Researcher: The target is trehalose-6-phosphate synthase from Pseudomonadota, and the binder is a nanobody directed at a mostly helical site with a few loop residues.

Target sequence: MPERFLAYEALLEKYPQHHGKIRYTQIAPTSRGDVQAYQDIRHQLENEAGRINGKYGQLGWTPLYYLNQHFDRKLLMKIFRYSDVGLVTPLRDGMNLVAKEYVAAQDPANPGVLVLSQFAGAANELTSALIVNPYDRDEVAAALDRALTMSLAERISRHAEMLDVIVKNDINHWQECFISDLKQIVPRSAESQQRDKVATFPKLA

Starting nanobody: QLQLVESGGGLVQAGGSMRLSCAASRNIDLYLMGWHRQAPGKQRELVAKIYTGVTVYADSVKGRFTISRDNTKNTVYLQMNSLKVEDTAVYYCAANELLSSDAYWGQGTQVTVSS

How do the two meet?

Modeller: All structures and outcomes here come from computation, with nothing measured in a lab. Numbering runs sequentially along each chain, without an antibody scheme. The binder's CDR2 lies against a largely hydrophobic patch around target L163 and V167. Its CDR3 reaches target I166, the stretch from L97 to A104, and the positively charged R73. This design is our first baseline.

Researcher: N96->S changes a CDR3 asparagine that only grazes target D170 and H173. For predicted binding, is that an improvement or a regression?

Modeller: Neither; it performs on par, so the baseline stays. The serine hydrogen-bonds to target W174, which binder A94 and W105 now also touch, while binder L98 loses target A104. The gains and the loss may offset each other.

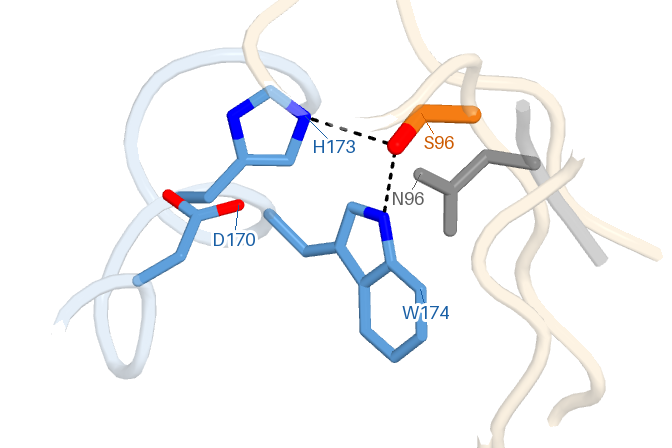
N96->S beside target D170, H173 and W174, with the old side chain gray, the new one orange and target residues blue. Here and below, any dashes link polar atoms that lie close in one sampled model; some don't hold up in repeat predictions, and the text doesn't count them.

Researcher: In L30->T/V56->E, the CDR1 leucine brushes target R81 and A104, and the CDR2 valine rests on target K168. Does this variant weaken or strengthen the modelled association?

Modeller: It weakens it greatly, and no reliable pose emerges. Glutamate might seem a good partner for lysine, but it may give up useful nonpolar contact with the lysine's stem. The CDR1 edit could equally be responsible.

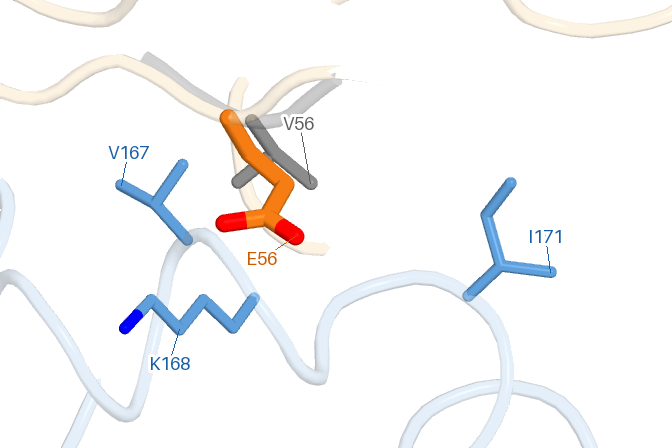
V56->E with target V167, K168 and I171.

Researcher: Y51->I/V54->W alters two CDR2 residues that touch target L163 and V167. The tyrosine also hydrogen-bonds to the backbone of target A104, and the valine reaches target D164. Is this an upgrade?

Modeller: No, it's a large predicted downgrade, with no dependable placement of the binder. Isoleucine cannot make the tyrosine's hydrogen bond, and tryptophan may be too bulky for the valine's place. The variant doesn't separate these possibilities.

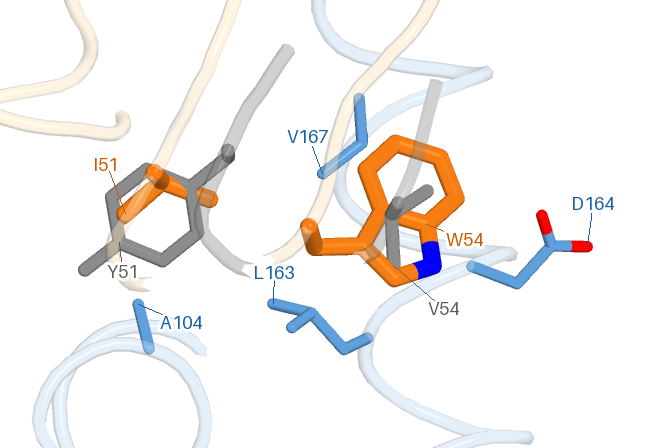
Y51->I/V54->W with target A104, L163, D164 and V167.

Researcher: Binder L98 in CDR3 sits among target A104, I166, V167 and D170, its backbone hydrogen-bonded to target R73. Suppose L98->D were present. Would this become a poorer binder?

Modeller: Yes, it is predicted to be far poorer, and its pose is uncertain. Aspartate probably pays heavily for putting a charge into mostly nonpolar surroundings, next to the already negative target D170.

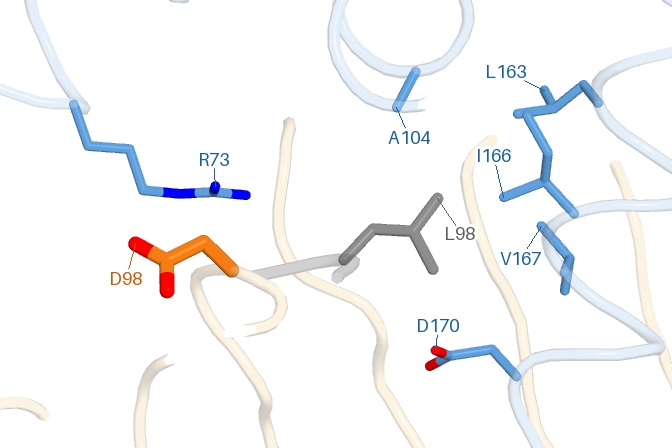
L98->D laid onto the earlier design's pose, among target R73, A104, L163, I166, V167 and D170.

Researcher: K49->H/S100->T replaces a CDR2 lysine that hydrogen-bonds to the backbone of target V167, and a CDR3 serine that skims target R73 and H173. Improvement or regression?

Modeller: A regression in computed binding. The pose shifts, with the histidine against target I171 and W174 and the threonine against target R73. Binder T52 loses target P108, and binder L98 loses target A104 and V167. Those losses may outweigh the new contacts, though neither edit can be singled out.

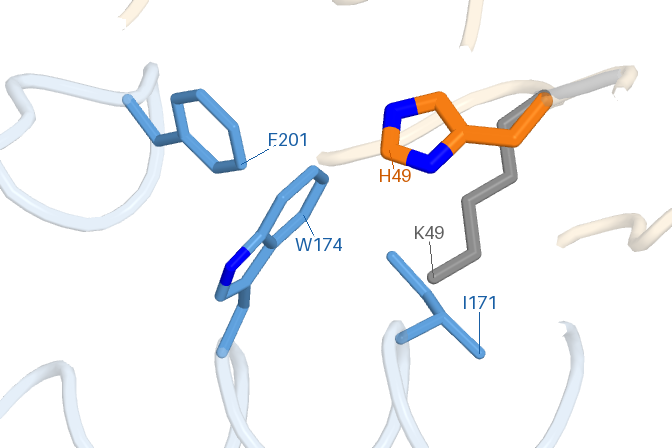
K49->H with target I171, W174 and F201, the old binder laid onto the new pose.

Researcher: K49->Y alone replaces that same lysine, bonded to target V167. Does it weaken or strengthen the association?

Modeller: It is predicted to do neither, and isn't kept. The binder shifts so that the tyrosine and binder L32 and V56 all meet target I171, while binder L99 gains target D170. The added packing plausibly makes up for the lysine's hydrogen bond.

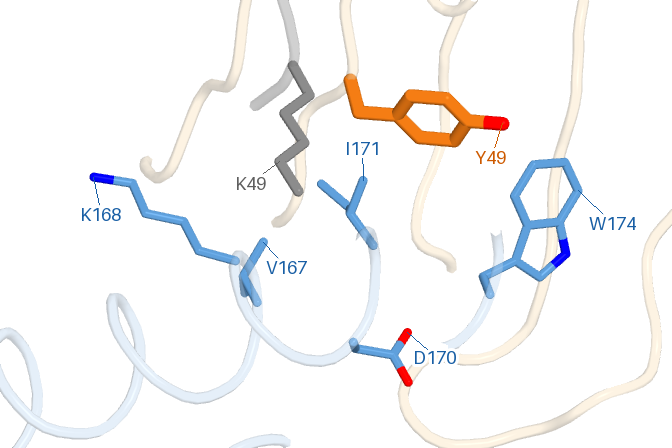
K49->Y with target V167, K168, D170, I171 and W174.

Researcher: Consider L32->D/L99->Y. Binder L32 in CDR1 has only glancing contact with target V167 and D170, while binder L99 in CDR3 nestles among target L97, K100, E101 and I166. Is this an upgrade?

Modeller: No, it's a steep downgrade in expected binding, without a trustworthy pose. The aspartate could be repelled by target D170, the tyrosine's hydroxyl could fit badly in the leucine's pocket, or both.

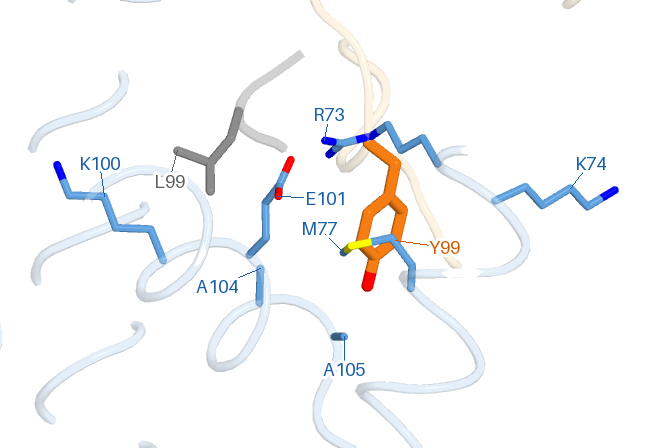
L99->Y laid onto the earlier design's pose, near target R73, M77, K100, E101 and A104.

Researcher: In CDR3, A94 has no consistent target contact, and E97 forms a salt bridge with target R73. With A94->P/E97->D, would the nanobody be a poorer binder?

Modeller: Yes, poorer in the prediction, and the pose is too uncertain to read contacts from. Aspartate keeps the charge but has less reach, while proline may distort the backbone at the base of the loop. Either could account for it.

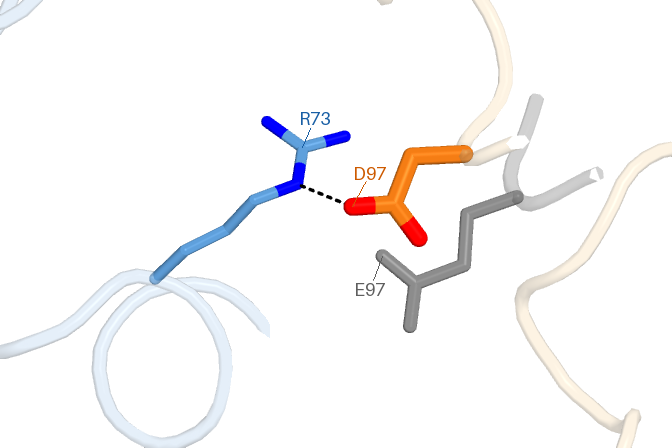
E97->D beside target R73.

Researcher: E97->W exchanges that salt-bridge partner of target R73 for a large aromatic residue. Is that an improvement or a regression?

Modeller: Neither; modelled binding is about level, and the glutamate stays. The tryptophan lies against target R73, K74 and M77. Broad contact with those long side chains apparently can substitute for the charge pair.

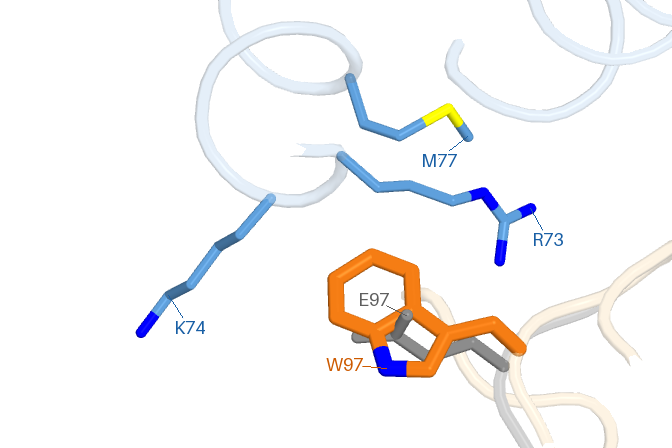
E97->W with target R73, K74 and M77.

Researcher: Y51->L changes only the CDR2 tyrosine that bonds to the backbone of target A104 and leans on target L163 and V167. Does it weaken or strengthen the association?

Modeller: It sharply weakens the predicted association, leaving no convincing pose. Leucine is hydrophobic but has neither the ring nor the hydroxyl, so one or both probably matter. That also fits the earlier variant with isoleucine here.

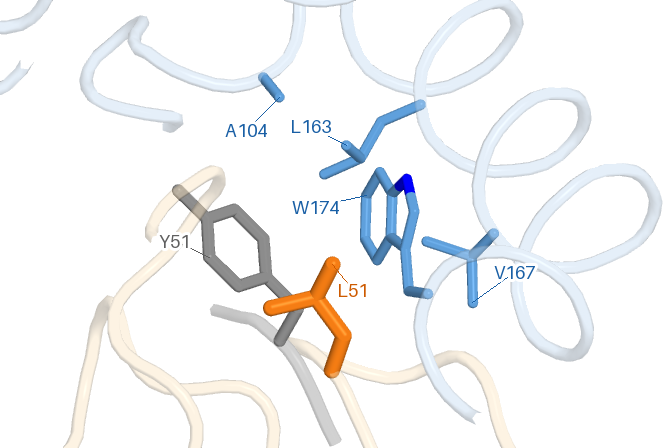
Y51->L with target A104, L163, V167 and W174.

Researcher: T52->L/S100->G edits the CDR2 threonine resting on target P108 and the CDR3 serine at the fringe of target R73 and H173. Is it an upgrade over the baseline?

Modeller: Yes, it's a predicted upgrade, and both edits enter the baseline. The leucine keeps target P108 and adds target L163, and the glycine's backbone hydrogen-bonds to target H173, although binder L98 loses target V167. Wider hydrophobic coverage and a more pliable CDR3 could each contribute.

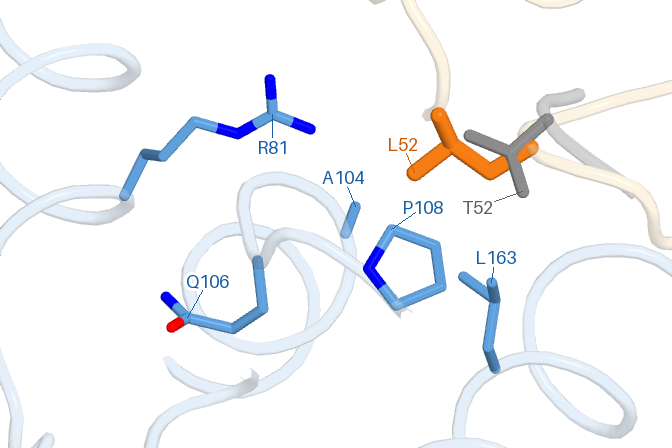
T52->L with target R81, A104, Q106, P108 and L163.

Researcher: In this baseline, binder V56 lies on target K168, and binder N96 hardly reaches target D170. Suppose V56->W/N96->S were added. Would binding be poorer?

Modeller: No, it is expected to be better, and both edits carry forward. The tryptophan spans target K168 and I171, while the serine hydrogen-bonds to target H173 and touches target W174. Binder L32 gains target H173, and binder L98 loses target D170. The serine alone was neutral earlier, which hints at the tryptophan's larger surface, but the background has changed, so the credit remains open.

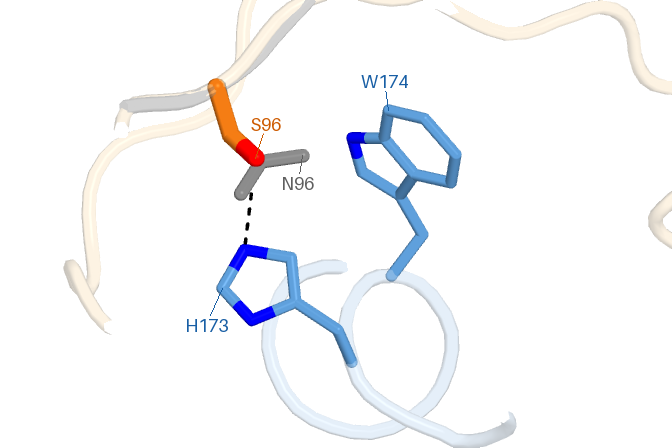
N96->S with target H173 and W174, the old binder laid onto the new pose.

Researcher: W56->I/L99->F replaces that tryptophan on target K168 and I171, along with the leucine among target L97, K100, E101 and I166. Improvement or regression?

Modeller: Neither; computed binding is comparable, and the baseline holds. The isoleucine touches only target K168. The phenylalanine keeps the leucine's contacts and adds target A104. Binder L98 loses its backbone bond to target R73, and binder R26 comes near the similarly charged target K74. A fuller pocket may balance those losses, or both edits may matter little.

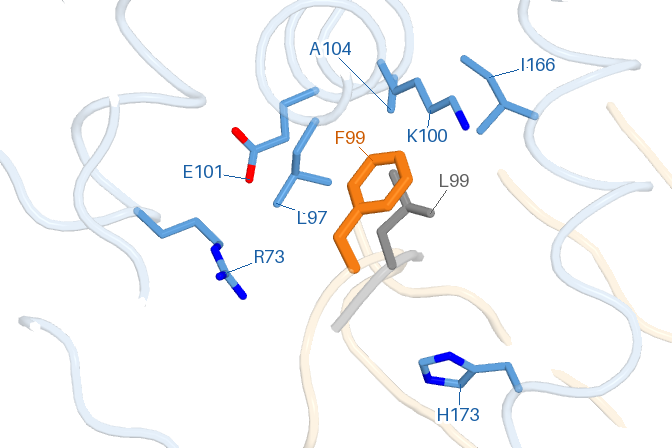
L99->F among target R73, L97, K100, E101, A104, I166 and H173.

Researcher: G100->S restores the original CDR3 serine where the glycine's backbone bonds to target H173. Does it weaken or strengthen the association?

Modeller: It weakens it in the prediction, so glycine stays. The serine keeps the backbone bond, but binder S96 loses its contact with target W174. This variant isolates a benefit of glycine, perhaps because having no side chain lets the loop settle more favorably.

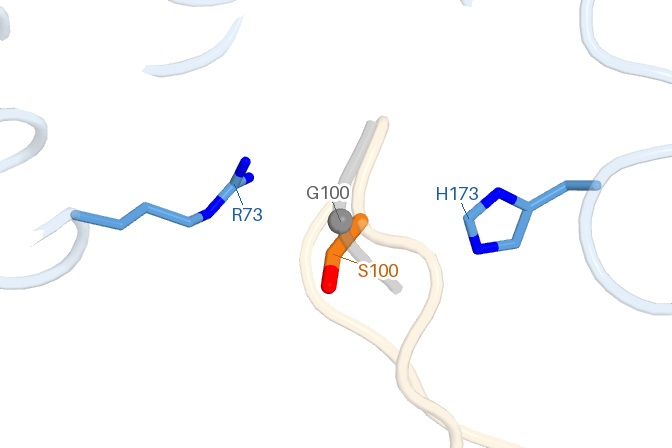
G100->S with target R73 and H173.

Researcher: G53->V adds a side chain at a CDR2 position with no regular target contact. Is it an upgrade?

Modeller: Yes, it's an upgrade in modelled binding and becomes the baseline. The valine meets target P108, probably extending the nonpolar contact made by neighboring binder L52. The gain comes even though binder R26 moves close to the positive target K74.

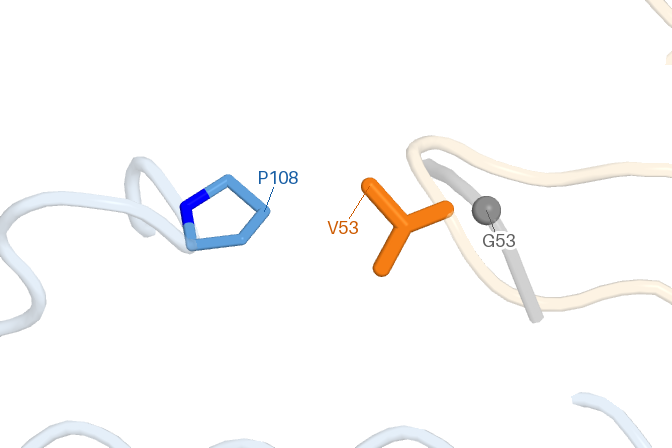
G53->V beside target P108.

Researcher: Which design comes out best overall?

Modeller: The one carrying T52->L/G53->V/V56->W/N96->S/S100->G. It is predicted to bind far better than the start, though confidence in its interface is only moderate.

Final sequence: QLQLVESGGGLVQAGGSMRLSCAASRNIDLYLMGWHRQAPGKQRELVAKIYLVVTWYADSVKGRFTISRDNTKNTVYLQMNSLKVEDTAVYYCAASELLGSDAYWGQGTQVTVSS

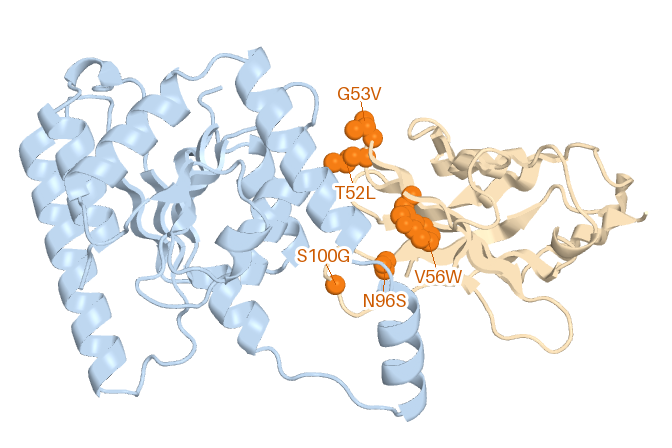
The whole final complex, with the target pale blue, the binder pale orange and side chains that differ from the start as orange spheres.

Researcher: What does this target want from a binder?

Modeller: The predictions favor a CDR2 that spreads hydrophobic side chains across target P108, L163, V167 and I171. Binder Y51 is central, with its ring on that patch and a hydrogen bond to the backbone of target A104. Around it, the best design has aliphatic L52, V53 and V54, and aromatic W56.

In CDR3, they favor nonpolar L98 and L99 against target I166, and glycine at binder position 100. A small, polar S96 suits target H173 and W174, and the binder's framework residues H36, L46 and W105 also gather around that tryptophan. Binder E97 and D29 pair with target R73 and R81, respectively. There is some latitude, since tryptophan at binder 97 and tyrosine at binder 49 each hold level in the starting design.

The clearest things to avoid in the binder are an aliphatic replacement for Y51, a negative charge at 98, and a return to serine at 100. Acidic residues at 32 or 56, tryptophan at 54, tyrosine at 99 and proline at 94 are also suspect, but each appears only alongside another edit, so those warnings are less certain.